# Designing a nanobody against a Methylobacter DUF6916 protein

The target is a DUF6916 domain-containing protein from Methylobacter, and the sequence used here may cover just one domain of it. The binder is a nanobody of 122 residues. All structures and binding outcomes below come from computation, and none has been measured.

Target sequence: MNLSLEQASPLVGTNFTIHTQAGLIDLQLIDVAELPRRNIPEQFRTPLSLVFTGPPDILLLQDIYLVEHAELGQHQWLMGPILSINPGVNDNKLYYEIMFA

Starting nanobody: QVQLQESGGGLVQAGGSLRLSCAASGNNFRIWYMGWYRQAPGKERELVAGIITNGQTNYADSVKGRFTISRDNAKNTVYLQMNSLKPEDTAVYYCAVKAVRPGRVPKLYDYWGQGTQVTVSS

Predicted complex (target, then binder):
Amino acid sequence: MNLSLEQASPLVGTNFTIHTQAGLIDLQLIDVAELPRRNIPEQFRTPLSLVFTGPPDILLLQDIYLVEHAELGQHQWLMGPILSINPGVNDNKLYYEIMFA
Amino acid sequence: QVQLQESGGGLVQAGGSLRLSCAASGNNFRIWYMGWYRQAPGKERELVAGIITNGQTNYADSVKGRFTISRDNAKNTVYLQMNSLKPEDTAVYYCAVKAVRPGRVPKLYDYWGQGTQVTVSS
């Protein structure tokens, strides 16, 4: 699926279900943003970043996951853990990113 | 179990430099996050810097431009290069590690070092 900013932005605040070997894990979409192109060729899309939060005690290492959402269906997407964008804030959450480039 | 060995603390004059190291050892863990926190007397522990396996870093605003975090993944060792030290940097510095155990359940475990004193005199 070639997800766009317009398709993803209304989904902020909703849960995405991640299928793992340990079962289903819900992550909440907290941010959708296009990233700077940084001299990428015109034929490539502007990068789109989706940032999620999840439980503090389960770490999903970078992998291709089966991701499910009520509005989007099921997709296999590359997702990995990232550092919080708010350093020094202890919100007891882990952060993840899916990027479309 | 992950064991953490910190080193490199000490007494230094303002404007000087120190390099902290923290080596993590143990069986059957994959170390994702390594970082440094500090606690001055009468203050709460605060983040100094962190780094994850993909090389992403973060820093407290008070240390940006003066401190640099790095890691050696083969040695499971994190370093904190502290330059242009100020008396306000005086604190006990703690190594922090977040790791997962191999297996089907990706549970995250937190480990803390014993701390190393850094004292910056004027």

Residues are numbered sequentially along each chain, without an antibody numbering scheme.

The site is largely hydrophobic and made mostly of loops. At the start, the nanobody's CDR3 runs along the target's Asp57, Ile58 and Leu59, with Gln21 and Leu94 nearby. CDR1 reaches the target's Leu59, Leu61, Pro81, Leu83 and Leu94, while CDR2 and the framework cover Ile82, Leu83, Pro87 and Gly88. Each trial modifies the working design, the best one found up to that point, and is compared with it.

## Trial 1

With N58E/D110E, predicted affinity rises. In CDR2, Asn58 touches the target's Leu83 and Pro87, whereas the longer, charged Glu58 keeps only Leu83. Position 110 in CDR3 has no lasting contact as either acid, so the contacts don't explain the gain. Both changes enter the working design.

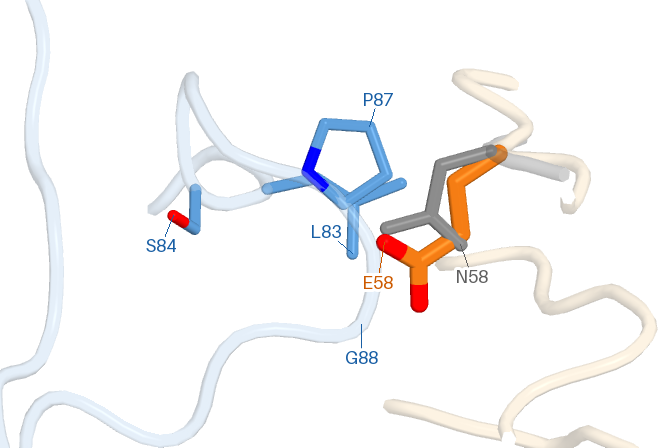
N58E near the target's Leu83 and Pro87, with the old side chain in gray, the new one in orange and target residues in blue. In every panel, a dashed line is a polar contact in that particular model; some don't hold up in repeat predictions, and the text doesn't count them.

## Trial 2

R30S/I52K/R104L/L108Y is strongly disfavored by the calculation, which finds no reliable binding arrangement. In the working design, Arg30 rests against the target's Leu61, Ile52 meets Ile82 and Leu83, and Arg104 only grazes the surface. Leu108 in CDR3 nestles among the target's Asp57, Leu59 and Leu94. A charge at 52 or a bulky ring at 108 could each disturb a greasy contact.

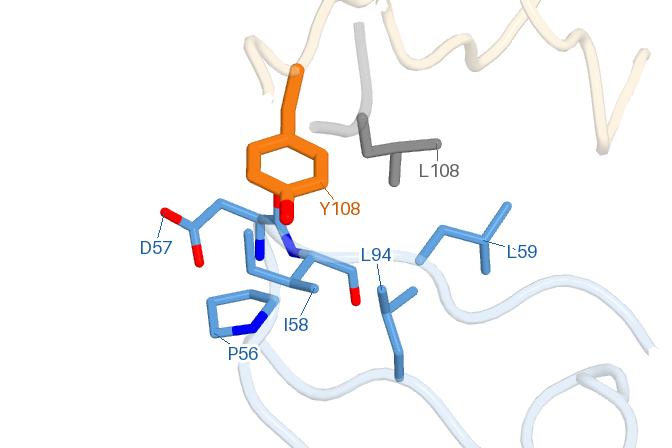
L108Y overlaid on the earlier design's pose, near the target's Asp57, Leu59 and Leu94.

## Trial 3

I52V/Q56S/Y59W/L108E gives a much poorer predicted binder that cannot be placed with confidence. The nanobody's Gln56 normally hydrogen-bonds to the backbone of the target's Leu83, and serine may be too short to do so. Glu108 would put a negative charge beside the target's Asp57 and its neighboring leucines, another plausible cost.

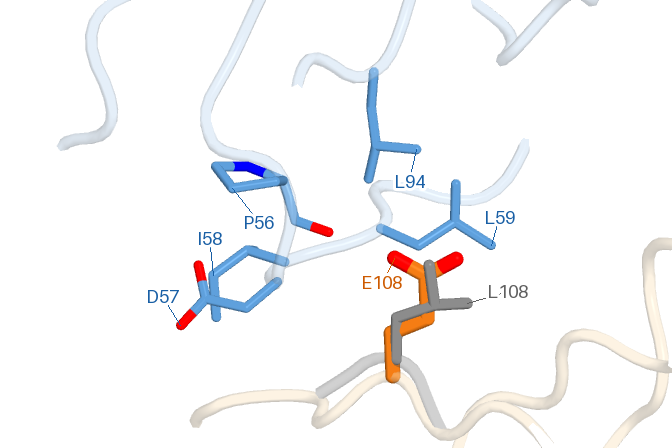
L108E superimposed on the earlier pose, beside the target's Asp57, Leu59 and Leu94.

## Trial 4

Predicted affinity falls sharply with Y33I/N54T/Q56Y/L108H, and the binding mode is uncertain. Tyr33 in CDR1 and Gln56 in CDR2 both lie against the target's Leu83, so two of its partners are replaced at once. Histidine also brings a polar ring to Leu108's hydrophobic spot. Any of these could contribute.

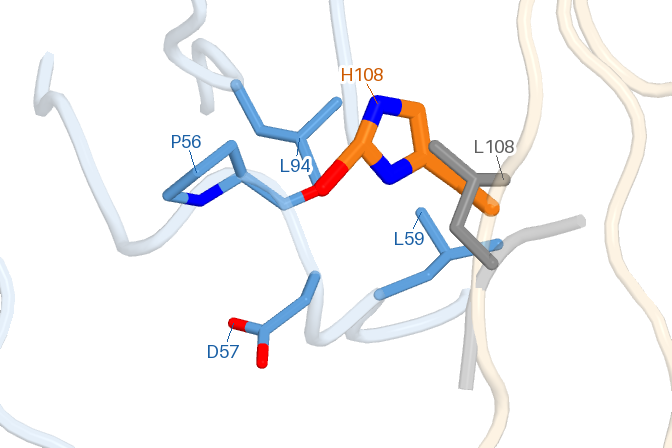
L108H with the target's Pro56, Asp57, Leu59 and Leu94.

## Trial 5

T57Y/G103D leaves predicted affinity about the same. The nanobody's residue 57 only brushes the target's Leu83 before and after, and residue 103 makes no persistent contact. Further along CDR3, Val105 settles against the target's Ala22, while Pro106 loses its packing with Ile58 and Leu59. The working design stays as it is.

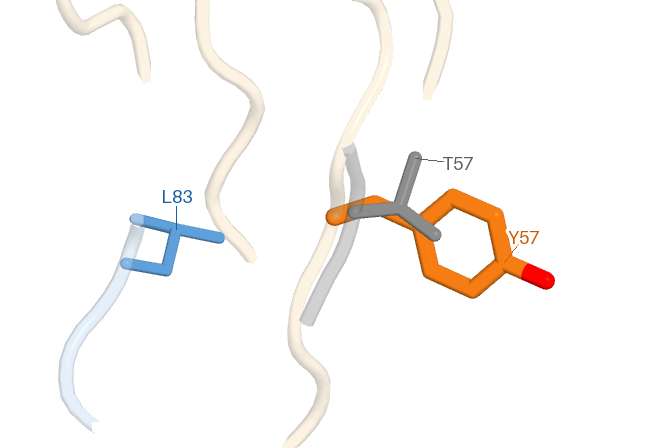
T57Y beside the target's Leu83.

## Trial 6

T57Y/G103D/V105G/P106I is computed to be favorable. Pro106 touches the target's Ile58 and Leu59, but Ile106 reaches across Ala22, Ile25, Ile58 and Leu60 while preserving the backbone hydrogen bond with Leu59. Gly105 gives up valine's slight contact, and the nanobody's Leu108 picks up the target's Ile58.

Since T57Y/G103D alone is neutral, the gain likely comes from V105G/P106I. A branched hydrocarbon suits this nonpolar patch, and glycine may let the loop adjust around it. All four changes are carried forward.

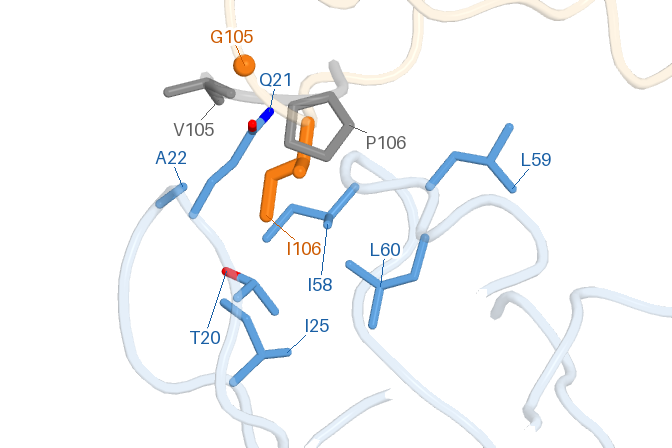
P106I and V105G near the target's Ala22, Ile25, Ile58 and Leu60.

## Trial 7

The Y33K/L108D variant is expected to be a far weaker binder, with no dependable model of the complex. Both changes put charges where there was hydrophobic packing: Lys33 by the target's Leu83, and Asp108 by Ile58, Leu59 and Leu94. Shielding a charge from water is costly, and the target's Asp57 may also repel Asp108.

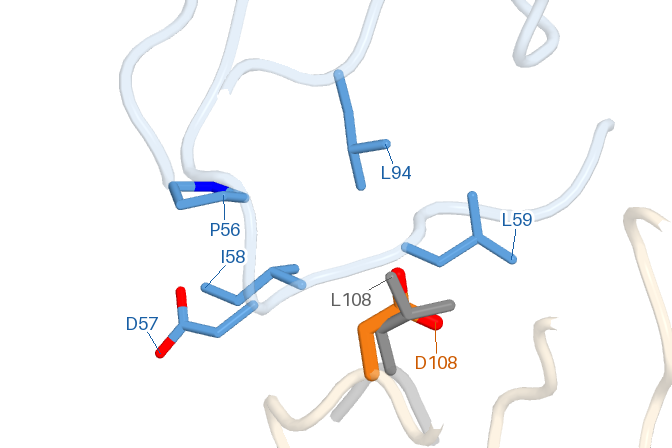
L108D placed on the earlier design's pose, among the target's Asp57, Ile58, Leu59 and Leu94.

## Trial 8

W32F/I106L is disfavored by the calculation. In CDR1, the smaller Phe32 keeps the target's Leu59 and Pro81 but loses Ile82. Leu106 retains the backbone bond, yet trades the target's Ile25 and Leu60 for Thr20. The nanobody's Leu108 also slips off Ile58, though Gln56 gains Ile82. Both replacements are hydrophobic, so the cost is probably one of shape or size.

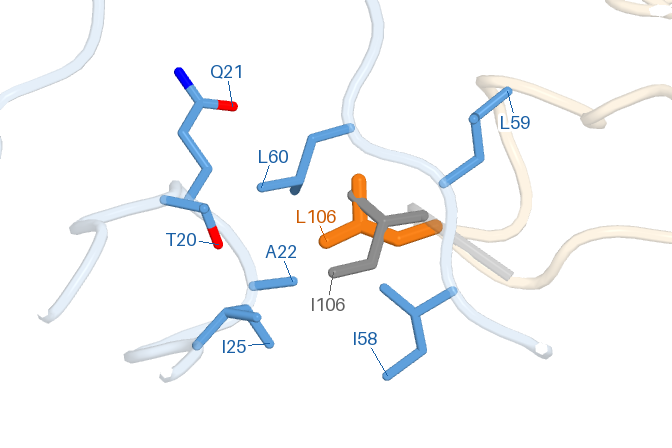
I106L with the target's Thr20, Ala22, Ile25, Ile58 and Leu60.

## Trial 9

For R30K/I52M/Y57R/E58V, predicted affinity falls steeply. Lys30 has much less contact than arginine with the target's Leu61, and the nanobody's Trp32 trades Ile82 for Leu94. Met52 still meets the target's Ile82 and Leu83, Arg57 stays peripheral, and Val58 adds Pro87. These modest shifts don't account for so large a drop.

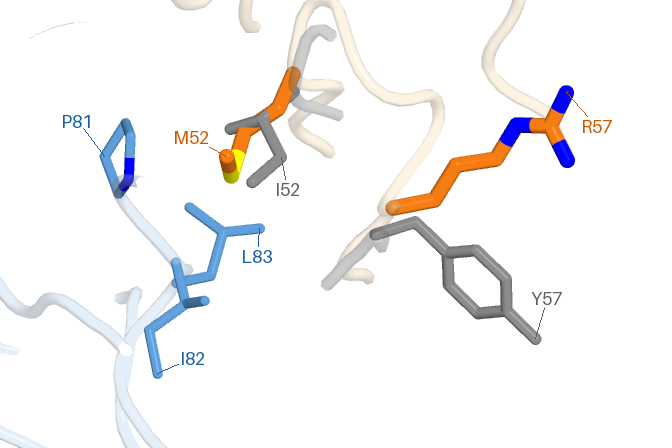
I52M and Y57R near the target's Pro81, Ile82 and Leu83.

## Trial 10

Y57Q/L108P makes a poorer predicted binder. Gln57, like tyrosine, only skims the target's Leu83. Pro108 stays against the target's Asp57, Ile58 and Leu59, but loses Leu94 and the backbone hydrogen bond with Asp57, which fits proline's lack of an amide hydrogen. Elsewhere, Ile106 loses the target's Ile25 and Trp32 gains Leu61.

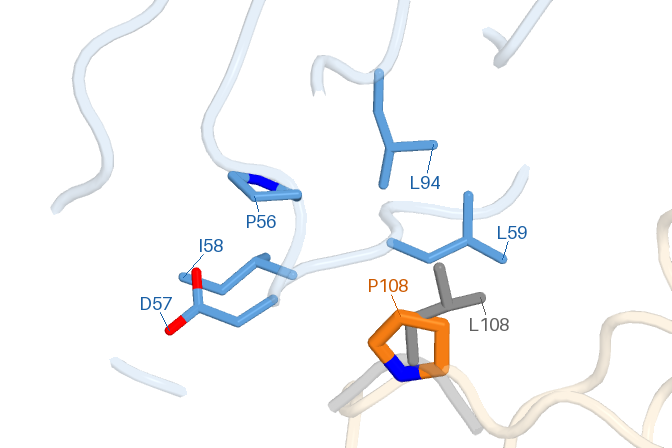
L108P beside the target's Asp57, Ile58, Leu59 and Leu94.

## Trial 11

I106L/L108Q is computed to be highly unfavorable. Leu106 exchanges the target's Ile25 for Thr20, and Trp32 loses Ile82. Gln108 keeps the backbone bond with the target's Asp57 and adds a hydrogen bond to the backbone of Pro56, but gives up all of leucine's packing. The new bond seems a poor substitute for that nonpolar contact.

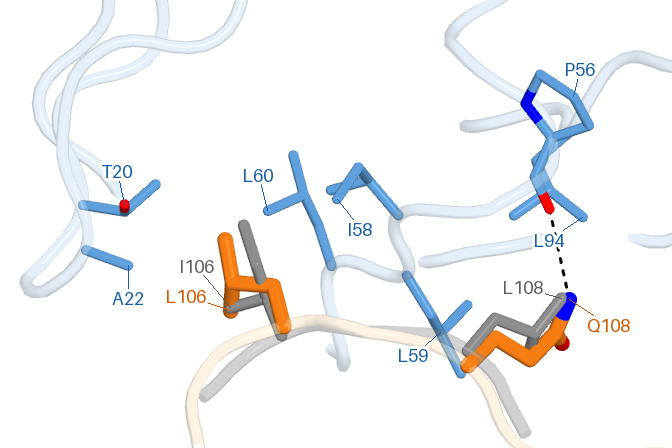
I106L and L108Q with the target's Thr20, Pro56, Ile58, Leu59 and Leu94.

## Trial 12

R30K/N54F/E58Q/L108I is expected to bind more weakly. Lys30 holds on to the target's Leu61, Phe54 finds Gln62 and Gln58 adds Pro87, while the nanobody's Ile52 loses Ile82. Ile108 preserves the backbone bond and most of leucine's partners but misses the target's Ile58. Retaining a greasy side chain here may limit the damage, although the four changes can't be separated.

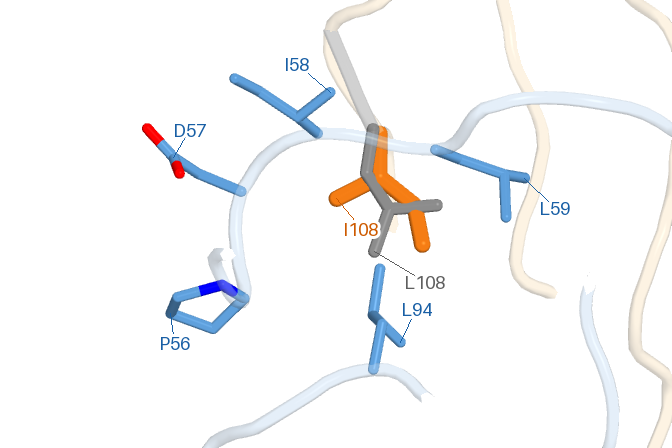
L108I near the target's Asp57, Ile58, Leu59 and Leu94.

## Trial 13

The calculation is essentially indifferent to I106V/K107R. Val106 keeps the target's Ala22, Ile58 and Leu60 and the backbone bond with Leu59, but falls short of Ile25. Residue 107 just grazes the target's Asp57 as either lysine or arginine. The Ile25 contact therefore looks dispensable, and the branching next to the backbone that valine shares with isoleucine may matter more. Neither change is kept.

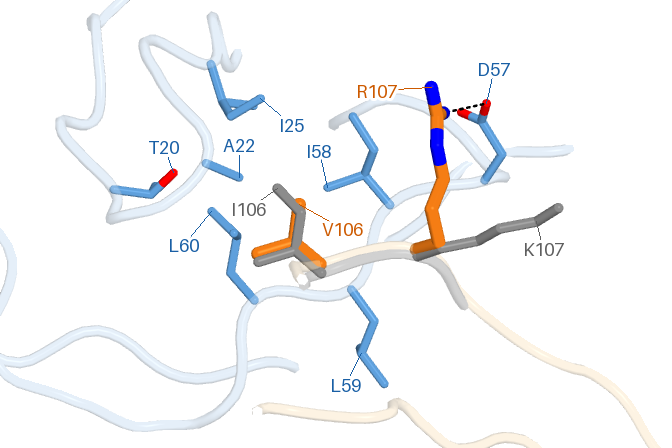
I106V and K107R with the target's Ala22, Ile25, Asp57, Ile58 and Leu60.

## Trial 14

Y33N/G105R/I106L/L108Y is heavily disfavored by the calculation, and its position on the target is unresolved. Asn33 removes the ring that lay against the target's Leu83. In CDR3, arginine replaces a flexible glycine, and both hydrophobic side chains flanking the target's Ile58 change shape. The loop may no longer fit, but no single change can be blamed.

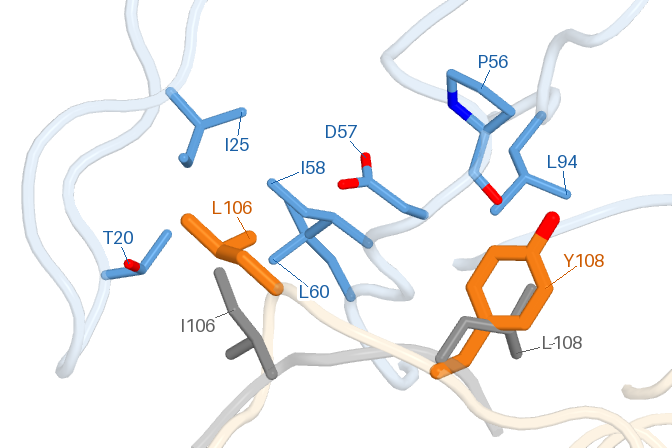
L108Y and I106L mapped onto the earlier pose, near the target's Ile25, Ile58, Leu60 and Leu94.

## Trial 15

With Q56V/L108N, the nanobody is a far poorer predicted binder and has no trustworthy docked structure. Valine's side chain cannot replace Gln56's hydrogen bond to the target's Leu83. Asparagine is close to leucine in size but polar, which probably suits the target's Leu59 and Leu94 badly.

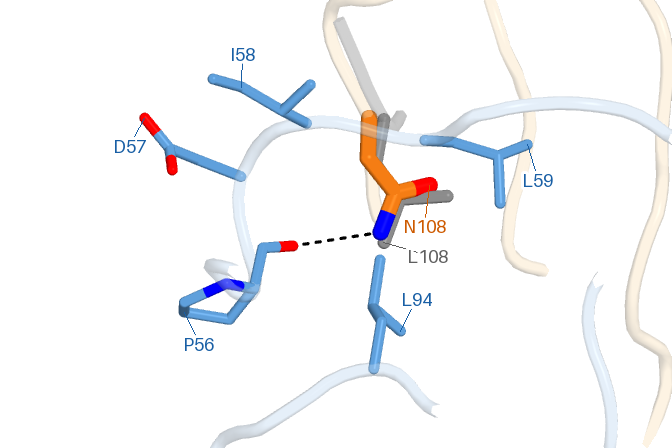
L108N beside the target's Asp57, Ile58, Leu59 and Leu94.

## Trial 16

I31F/R104V raises predicted affinity. Neither position, in CDR1 and CDR3 respectively, holds a steady target contact before or after. Elsewhere, the framework's Leu47 gains the target's Gly88 and Glu58 gains Pro87, while Trp32 loses Ile82. The effect may be indirect, through loop shape, but the contacts don't settle it. Both changes are kept.

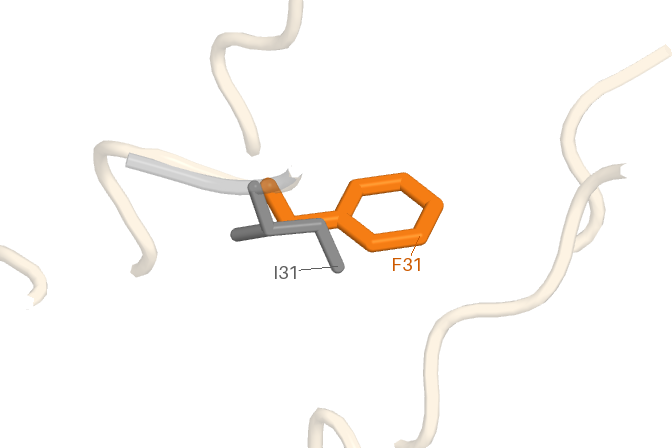
I31F, with no target residue close enough to be drawn.

## What this target wants

The design from trial 16 is the best overall, and is a far better predicted binder than the start, with a confidently modelled interface. It carries I31F/T57Y/N58E/G103D/R104V/V105G/P106I/D110E.

Final nanobody: QVQLQESGGGLVQAGGSLRLSCAASGNNFRFWYMGWYRQAPGKERELVAGIITNGQYEYADSVKGRFTISRDNAKNTVYLQMNSLKPEDTAVYYCAVKAVRPDVGIKLYEYWGQGTQVTVSS

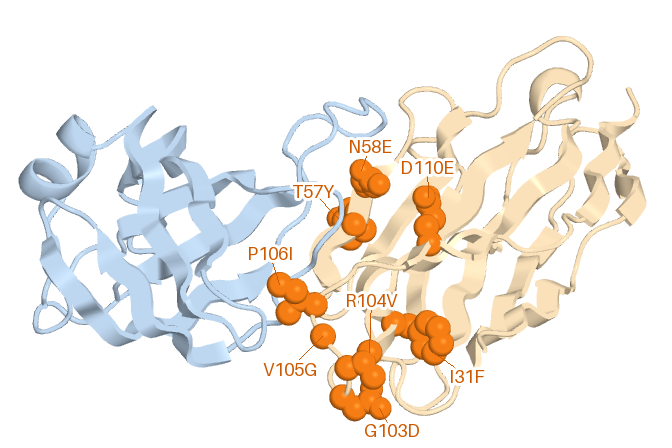
The whole final complex, with the target in pale blue, the nanobody in pale orange and side chains that differ from the start as orange spheres.

The predictions favor a CDR3 that hydrogen-bonds backbone to backbone with the target's Asp57 and Leu59 and lays aliphatic side chains on either side. At nanobody position 106 they favor isoleucine, or apparently valine, against the target's Ala22, Ile58 and Leu60, with glycine before it. At 108 they favor leucine against the target's Ile58, Leu59 and Leu94. Every variant replacing Leu108 fares worse, most severely with polar, charged or aromatic residues, though it is never changed alone.

Around this core, the favored design keeps Arg30 by the target's Leu61, Trp32 over Leu59 and Pro81, and Val100 against Leu59 and Leu61. The target's Leu83 is surrounded by the nanobody's aromatic Tyr33, aliphatic Ile52, hydrogen-bonding Gln56 and Glu58, while Leu47 covers the target's Pro87 and Gly88. The backbones of the nanobody's Pro102 and Gly105 hydrogen-bond to the target's Gln21.

On this evidence, the predictions favor leaving that packing intact. They argue against charges in the hydrophobic contacts, proline at 108, leucine at 106 and trading nonpolar contact for an extra hydrogen bond. Positions with little direct contact, such as 31, 57, 103, 104 and 110, appear to offer more room for change.